# Editing a minibinder against a ClbS/DfsB family protein

The target is a ClbS/DfsB family four-helix bundle protein from the FCB group.

Target sequence: MGKRLRRQELLVEIHRERAALDAAFAGLTPRQMTTAGVTHGGWSVKDVLAHLVAWQQMNLDWYAAGLRGEKPAMPAPGYTLRELPRLNEAIYRKHHRRSLQSVLRDYKAHHDRVVALITSLPDSDLITLGRFSWTGPSWTLSDYLRASTAAHYLWARTRIRRWRRSLAKATSPRTG

Starting binder: MSEREKKIDRLEKLIDRAFSILSSNGDDKSYDEFELQYMTFGFNIDIEELEKFLESILKKYEK

Predicted complex (target, then binder):
Amino acid sequence: MGKRLRRQELLVEIHRERAALDAAFAGLTPRQMTTAGVTHGGWSVKDVLAHLVAWQQMNLDWYAAGLRGEKPAMPAPGYTLRELPRLNEAIYRKHHRRSLQSVLRDYKAHHDRVVALITSLPDSDLITLGRFSWTGPSWTLSDYLRASTAAHYLWARTRIRRWRRSLAKATSPRTG
Amino acid sequence: MSEREKKIDRLEKLIDRAFSILSSNGDDKSYDEFELQYMTFGFNIDIEELEKFLESILKKYEK
């Protein structure tokens, strides 16, 4: 019963933050969705969404490897945990030229896959510390899944909202 | 090397320096907390925000 409530609390948070992220870019035209400047690194909304998808895919890959009794290459093959900036740049370069429609399709599909996983996997896989060696000493699988969903959605919506406010200011002359 | 690649190289040196300082201080709890925050920030923040986070850690421990 208590483990079910923690699973449900995670799912509630994920749905809430996903809805807030969807609302943050609602009403943007395709041109606006691909305009650079949402982050200081020059990402567009599309680039931000592709970044979220990539991390969700890596999380799914880590889980799958752990189920096979393997230790996945953390965070990704060819990259160490000290190379996250380089990995994130590689992710950006890999996906930057994808169509908006393709990225939006993956954005929905990966969210649905992660929600389905959280809904269906055993409590021992989700919340038991040490169940998988790849999670390290302090995080459970649920912590990584939260990081790749709710926490990432909050980060993304904060950046998108800030960017949209800056666009409104830039297009509203203070004097005539 | 592009401007982006130069920024990334600088950030990775800052990351290595931060881990080294926390390891050298022998405070396993602070090292573990930094690693968790680094993983969270690395997932969630852009290059400039990560740099500010790392510099705040270095300032705290390097004096």

All structures and binding changes here are computed predictions, unconfirmed by measurement.

## Step 1: Asp16Tyr

Asp16Tyr is modelled. Predicted verdict: neutral. On binder helix 1, Asp16 forms a salt bridge with target Arg82, which tyrosine only grazes. That bridge seems dispensable here. The starting binder remains the parent sequence.

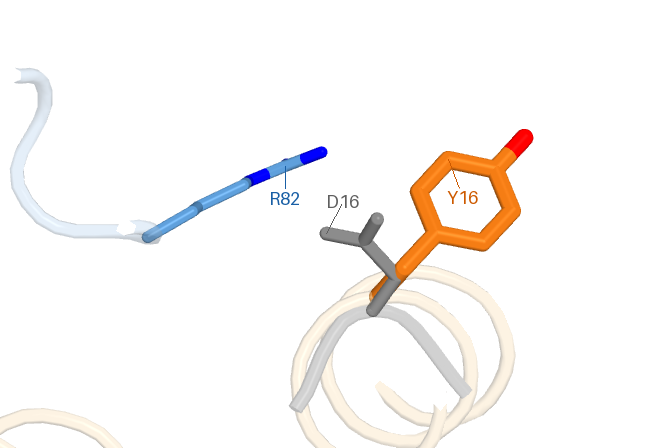
Asp16Tyr beside target Arg82, with the old side chain gray, the new one orange and target residues blue. Only one of the repeated predictions is pictured each time, with dashes for its possible hydrogen bonds; the text goes by what most predictions agree on, which may be fewer bonds.

## Step 2: Arg4Ser + Glu48Gln

Against the parent sequence, Arg4Ser + Glu48Gln lowers predicted affinity. The variant cannot be placed reliably. Binder Arg4, on helix 1, had paired with target Glu89 and contacted target Gly41 and Tyr92, while Glu48, on helix 3, only brushed target His40. Losing arginine is the likelier cause, though neither edit is isolated.

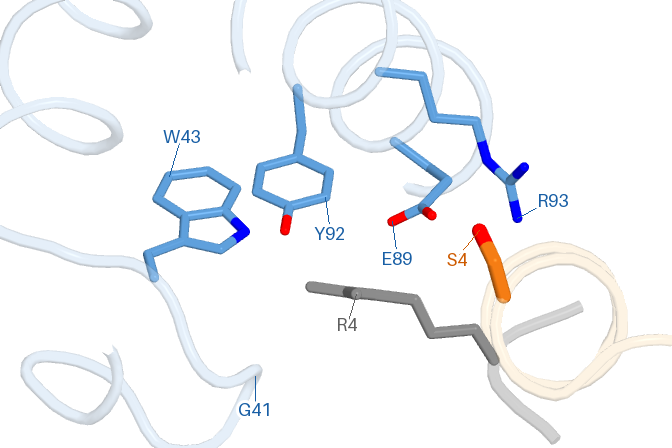
Arg4Ser laid onto the parent's pose, near target Gly41, Glu89 and Tyr92.

## Step 3: Leu11Ile

With Leu11Ile, predicted binding gets better. Leucine on binder helix 1 rests against target Pro85, whereas isoleucine hardly reaches it, and some hydrogen bonds disappear elsewhere. The contacts do not explain the gain. Ile11 is carried forward.

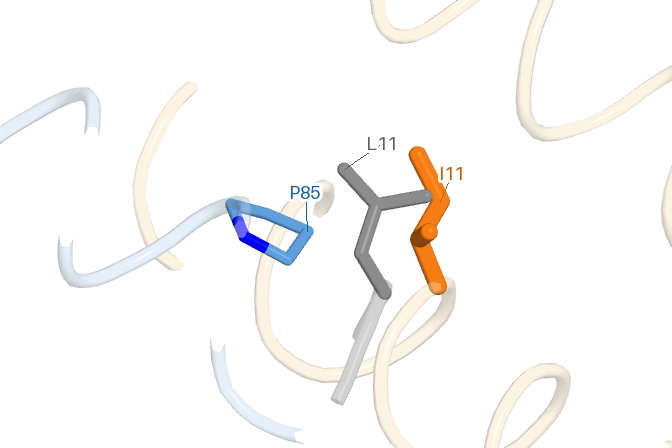
Leu11Ile beside target Pro85.

## Step 4: Glu5His + Asp9Glu + Glu49Asp

Swapping in Glu5His + Asp9Glu + Glu49Asp is expected to leave binding about the same. Binder position 5 makes little contact either way. Position 9 loses its salt bridge to target Arg86, while Asp49 on helix 3 gains one to target Arg159. These may cancel, and none of the edits is kept.

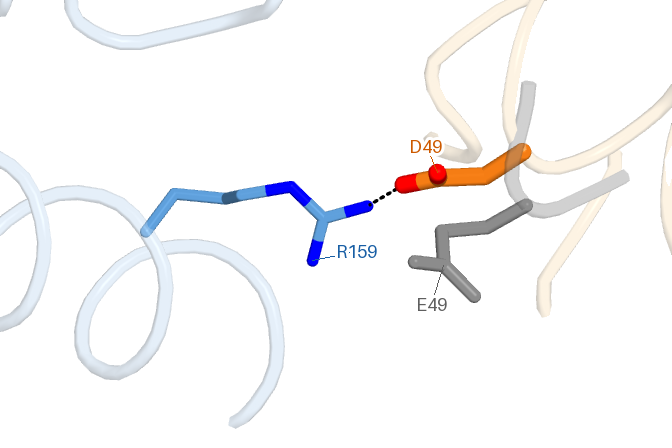
Glu49Asp beside target Arg159.

## Step 5: Tyr38Phe

Variant Tyr38Phe is modelled as a weaker binder. Either ring on binder helix 2 lies against target Leu81 and Leu84, but phenylalanine lacks the hydroxyl that hydrogen-bonds to the Leu81 backbone. That missing bond probably explains the loss.

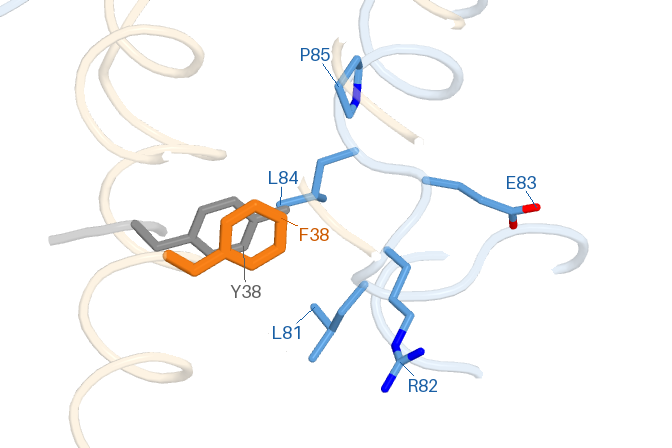
Tyr38Phe beside target Leu81 through Pro85.

## Step 6: Phe43Ala + Ile47Tyr

The Phe43Ala + Ile47Tyr variant is predicted to bind more tightly than the parent sequence. On binder helix 2, Ala43 gives up some packing but retains contact with target Trp55 and, through its own backbone, hydrogen bonds to target His51 and His152. On helix 3, Ile47 only skimmed target Pro85; the longer tyrosine packs against it and hydrogen-bonds to target Asn88. Either edit could contribute, and both are kept.

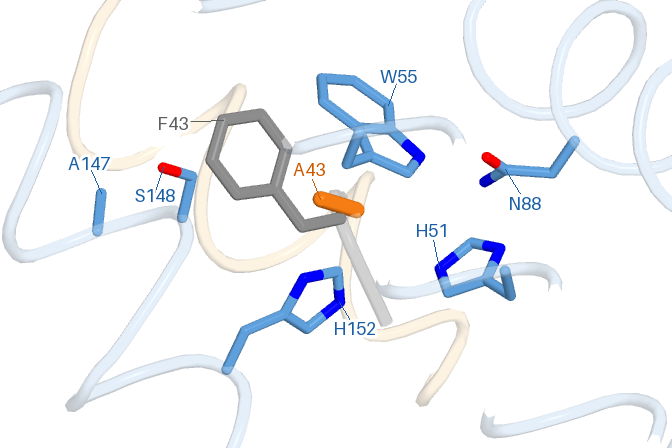
Phe43Ala among target His51, Trp55 and His152.

## Step 7: Tyr38Phe

Tyr38Phe is modelled on the updated parent sequence. Predicted verdict: a large loss. The hydrogen bond to the target Leu81 backbone again vanishes, and binder Ile11 and Asp32 also lose packing. The repeat strengthens the case that the hydroxyl matters.

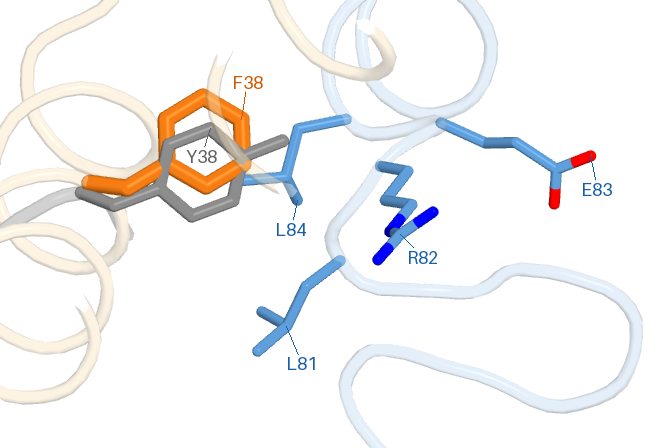
Tyr38Phe beside target Leu81 through Leu84.

## Step 8: Glu12Trp + Tyr38Val + Met39Glu

Relative to the parent sequence, Glu12Trp + Tyr38Val + Met39Glu sharply lowers predicted affinity. No dependable pose emerges. The binder loses the acid paired with target Arg86 and the Tyr38 hydroxyl. It also gains a charge where Met39 lay among target Trp62, Met74, Leu81 and Leu84, a hydrophobic patch likely to disfavor glutamate. Any of these could hurt.

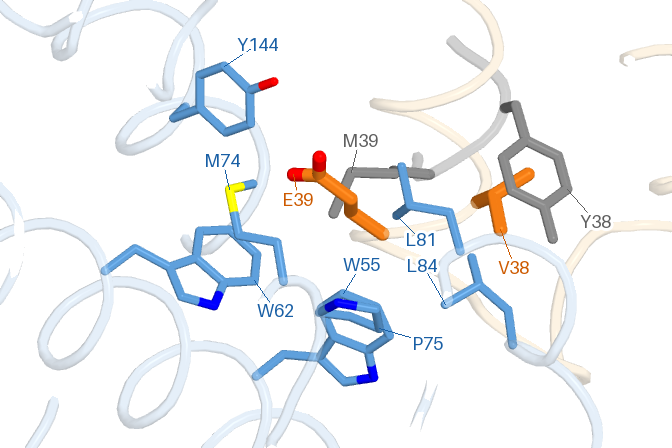
Met39Glu and Tyr38Val laid onto the parent's pose, near target Trp62, Met74, Leu81 and Leu84.

## Step 9: Glu33Arg + Ala43Tyr

When it comes to Glu33Arg + Ala43Tyr, modelled binding gets far worse. On binder helix 2, position 33 leaves target Trp139. Tyr43 leans on target His152 and Trp155, but lacks alanine's backbone hydrogen bonds. The binder shifts, suggesting that the pair fits the earlier arrangement poorly.

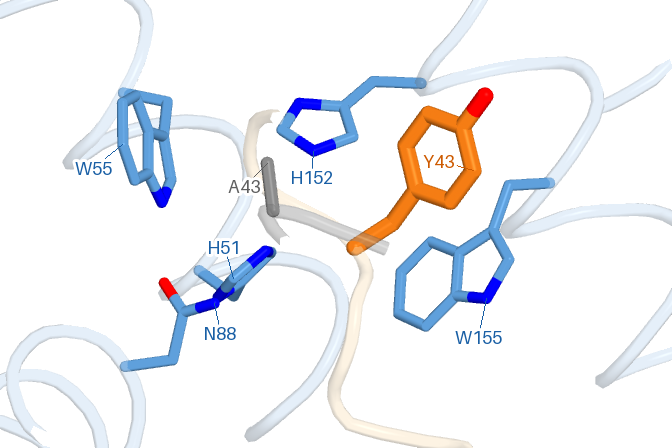
Ala43Tyr among target His51, Trp55, His152 and Trp155.

## Step 10: Glu12Val + Tyr38Lys + Gly42Ile

Introducing Glu12Val + Tyr38Lys + Gly42Ile is expected to give a much weaker binder. Binder Val12 cannot form the salt bridge to target Arg86, and Lys38 leaves target Leu81 and Leu84 for Trp139. Binder Ile42 touches target Ala151 but loses glycine's backbone bond to target Asn88. The pose also moves, so no single cause stands out.

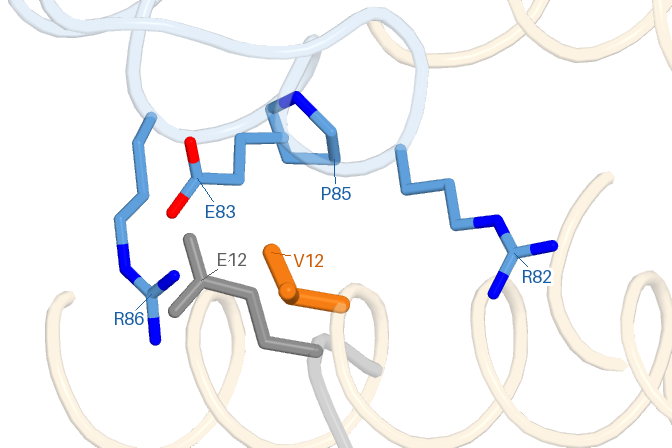
Glu12Val near target Glu83, Pro85 and Arg86.

## Step 11: Arg4Lys + Phe19Leu + Leu36Phe

Variant Arg4Lys + Phe19Leu + Leu36Phe is computed to be a badly compromised binder. On binder helix 1, Lys4 still pairs with target Glu89 but loses the bond to the target Gly41 backbone, and Leu19 no longer reaches target Leu81. On helix 2, Phe36 adds packing against target Asp143 and Ala147, while nearby binder Asp32 loses contacts. The losses apparently outweigh the added packing.

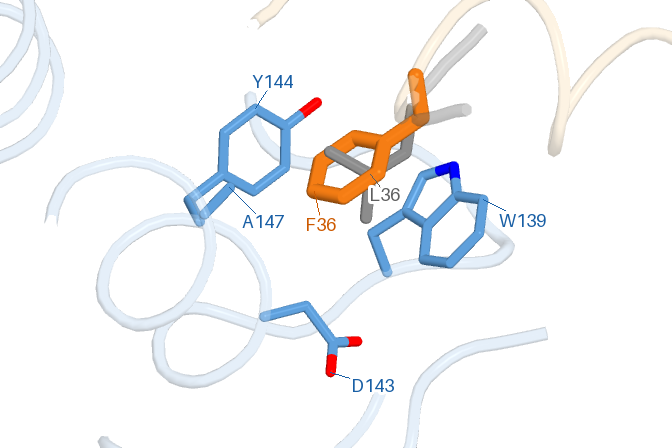
Leu36Phe among target Trp139, Asp143, Tyr144 and Ala147.

## Step 12: Ile15Phe + Leu36Phe

The Ile15Phe + Leu36Phe variant is expected to bind more tightly than the parent sequence. Phe15, on binder helix 1, trades target Pro85 for Leu81 while staying against Arg82. Binder Phe36 retains target Trp139 and Tyr144, plausible partners for an aromatic ring, and adds Asp143. Both edits are kept. Phe36 also appears in step 11, so its companion edits evidently matter.

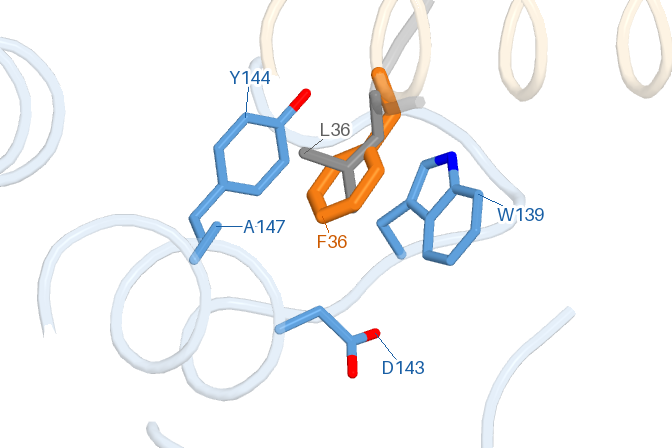
Leu36Phe beside target Trp139, Asp143, Tyr144 and Ala147.

## Step 13: Arg4Asn + Glu33Lys + Phe36Met

Arg4Asn + Glu33Lys + Phe36Met is modelled. Predicted verdict: loss. Binder Asn4 reduces the salt bridge with target Glu89 to a hydrogen bond, and Lys33 lets go of target Trp139. Binder Met36 touches that tryptophan but misses target Asp143 and Tyr144. Thinner contact at both sites may be responsible.

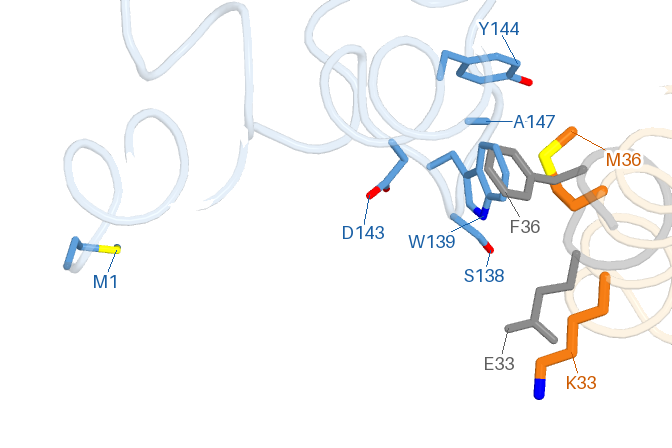
Phe36Met and Glu33Lys near target Trp139, Asp143 and Tyr144.

## Step 14: Asp16Ile + Ala43Arg

With the parent sequence as baseline, Asp16Ile + Ala43Arg greatly lowers predicted affinity. Target Arg82 loses its salt bridges to binder positions 12 and 16. Binder Arg43 reaches target Ala147 but loses its backbone bond to target His152, and brings a charge beside target Trp55. Step 1 tolerates losing Asp16, which casts suspicion on Arg43, though the parent has since changed.

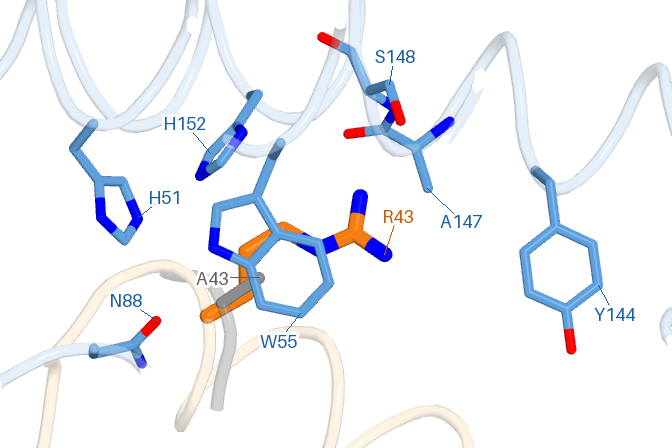
Ala43Arg among target His51, Trp55, Ala147 and His152.

## Step 15: Glu12Lys + Lys29Met

For Glu12Lys + Lys29Met, predicted binding gets much worse. The variant's placement is uncertain. Binder Lys29, on helix 2, had scarcely met target Ser138, whereas Glu12 had paired with target Arg82 and Arg86. Repulsion between the new lysine and those arginines is a reasonable inference.

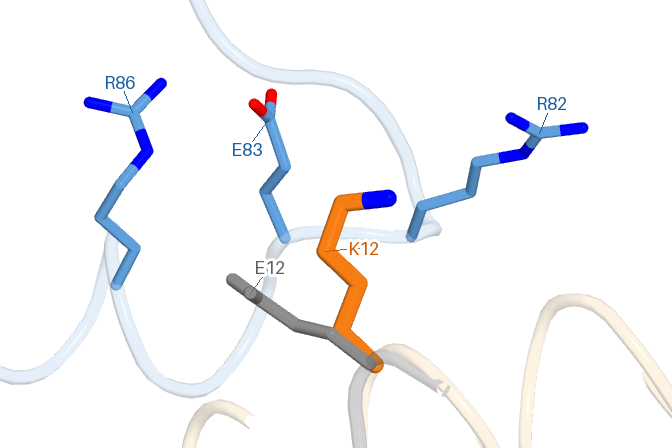
Glu12Lys near target Arg82, Glu83 and Arg86.

## Step 16: Phe15Tyr + Ala43His

Swapping in Phe15Tyr + Ala43His is predicted to leave a roughly equal binder. Binder Tyr15 preserves packing against target Leu81 and Arg82. Binder His43 adds packing and, unlike Tyr43 or Arg43, keeps the backbone bonds to both target His51 and His152. Those bonds may matter more than side-chain size. Neither edit is kept.

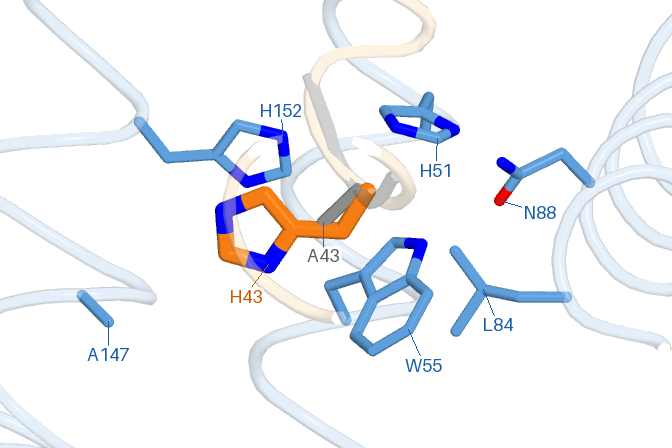
Ala43His among target His51, Trp55, Ala147 and His152.

## Step 17: Arg4Leu + Asp32Ser + Gly42Ser

Variant Arg4Leu + Asp32Ser + Gly42Ser is modelled as an improved binder. Binder Leu4 touches target Glu89 without a salt bridge, so that bridge appears nonessential. On binder helix 2, Ser32 gives up target Gly136 and Ser138 but still hydrogen-bonds to target Trp139. Binder Ser42 keeps its backbone bond to target Asn88 and adds packing against target Leu84. That packing may help, but credit cannot be divided. All three edits are kept.

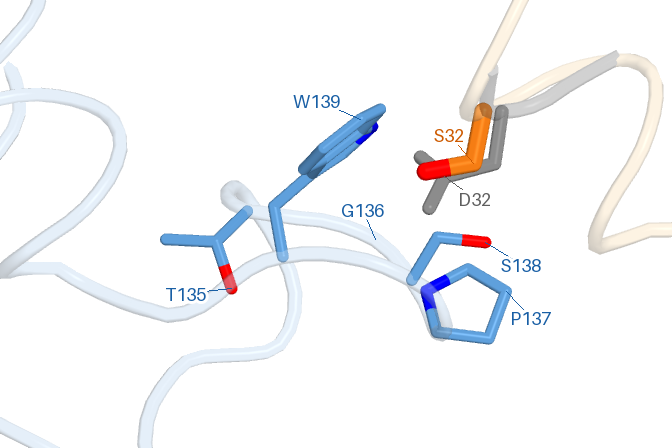
Asp32Ser beside target Thr135 through Trp139.

## Step 18: Ala18Val + Lys29Leu + Asn44Thr

The Ala18Val + Lys29Leu + Asn44Thr variant is predicted to bind far less tightly than the parent sequence. Binder position 18 still has no stable contact, 29 still meets target Pro137, and 44 still holds target Trp155. Binder Glu33 loses target Trp139, but the contacts hardly explain so large a drop. Beta-branched valine and threonine may suit the binder's helices poorly.

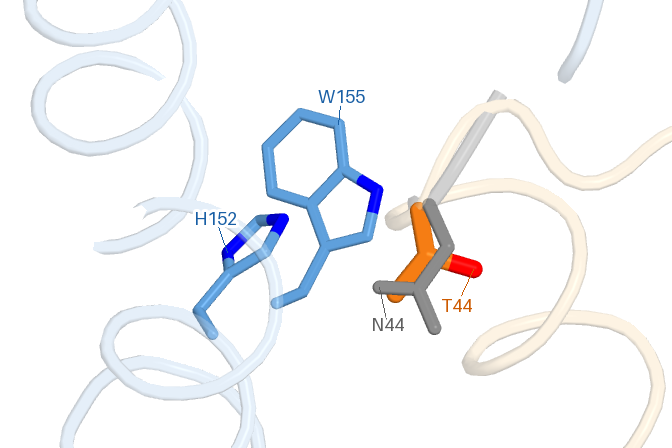
Asn44Thr beside target His152 and Trp155.

## The resulting binder

The best design comes from step 17 and carries Arg4Leu + Leu11Ile + Ile15Phe + Asp32Ser + Leu36Phe + Gly42Ser + Phe43Ala + Ile47Tyr. It is predicted to bind far better than the start, with a confidently modelled interface.

Final sequence: MSELEKKIDRIEKLFDRAFSILSSNGDDKSYSEFEFQYMTFSANIDYEELEKFLESILKKYEK

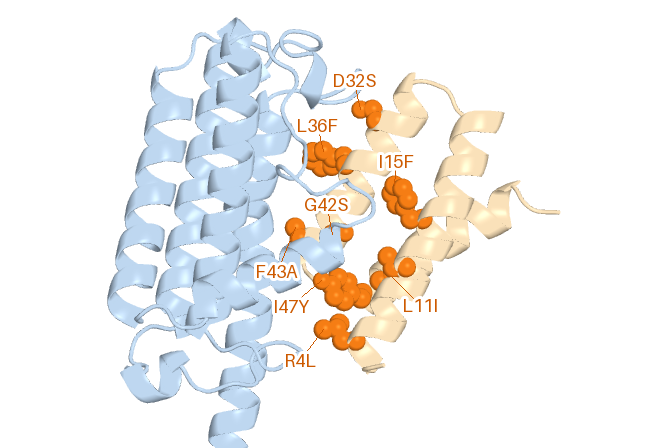
The final complex, with the target pale blue, the binder pale orange and side chains that differ from the start as orange spheres.

## What this target wants

The predictions favor an acidic face on binder helix 1, especially Glu12, opposite target Arg82 and Arg86, with an aromatic ring at binder position 15. On helix 2, the clearest preference is Tyr38, whose hydroxyl bonds to the target backbone at Leu81 or, in the final design, Arg82.

Evidence from combined edits supports hydrophobic Met39 against the target patch around Trp62, and Phe36 against target Trp139 and Tyr144. It also favors small residues at binder positions 42 and 43 that preserve backbone bonds to target Asn88, His51 and His152, although histidine is tolerated at 43. Binder Tyr47 offers a ring for target Pro85 and a hydroxyl for target Asn88.

The predictions argue against removing the binder's Tyr38 hydroxyl. Less certainly, they disfavor positive charge at 12 or 33, an acid at 39, and side chains at 42 or 43 that disrupt the backbone hydrogen bonds.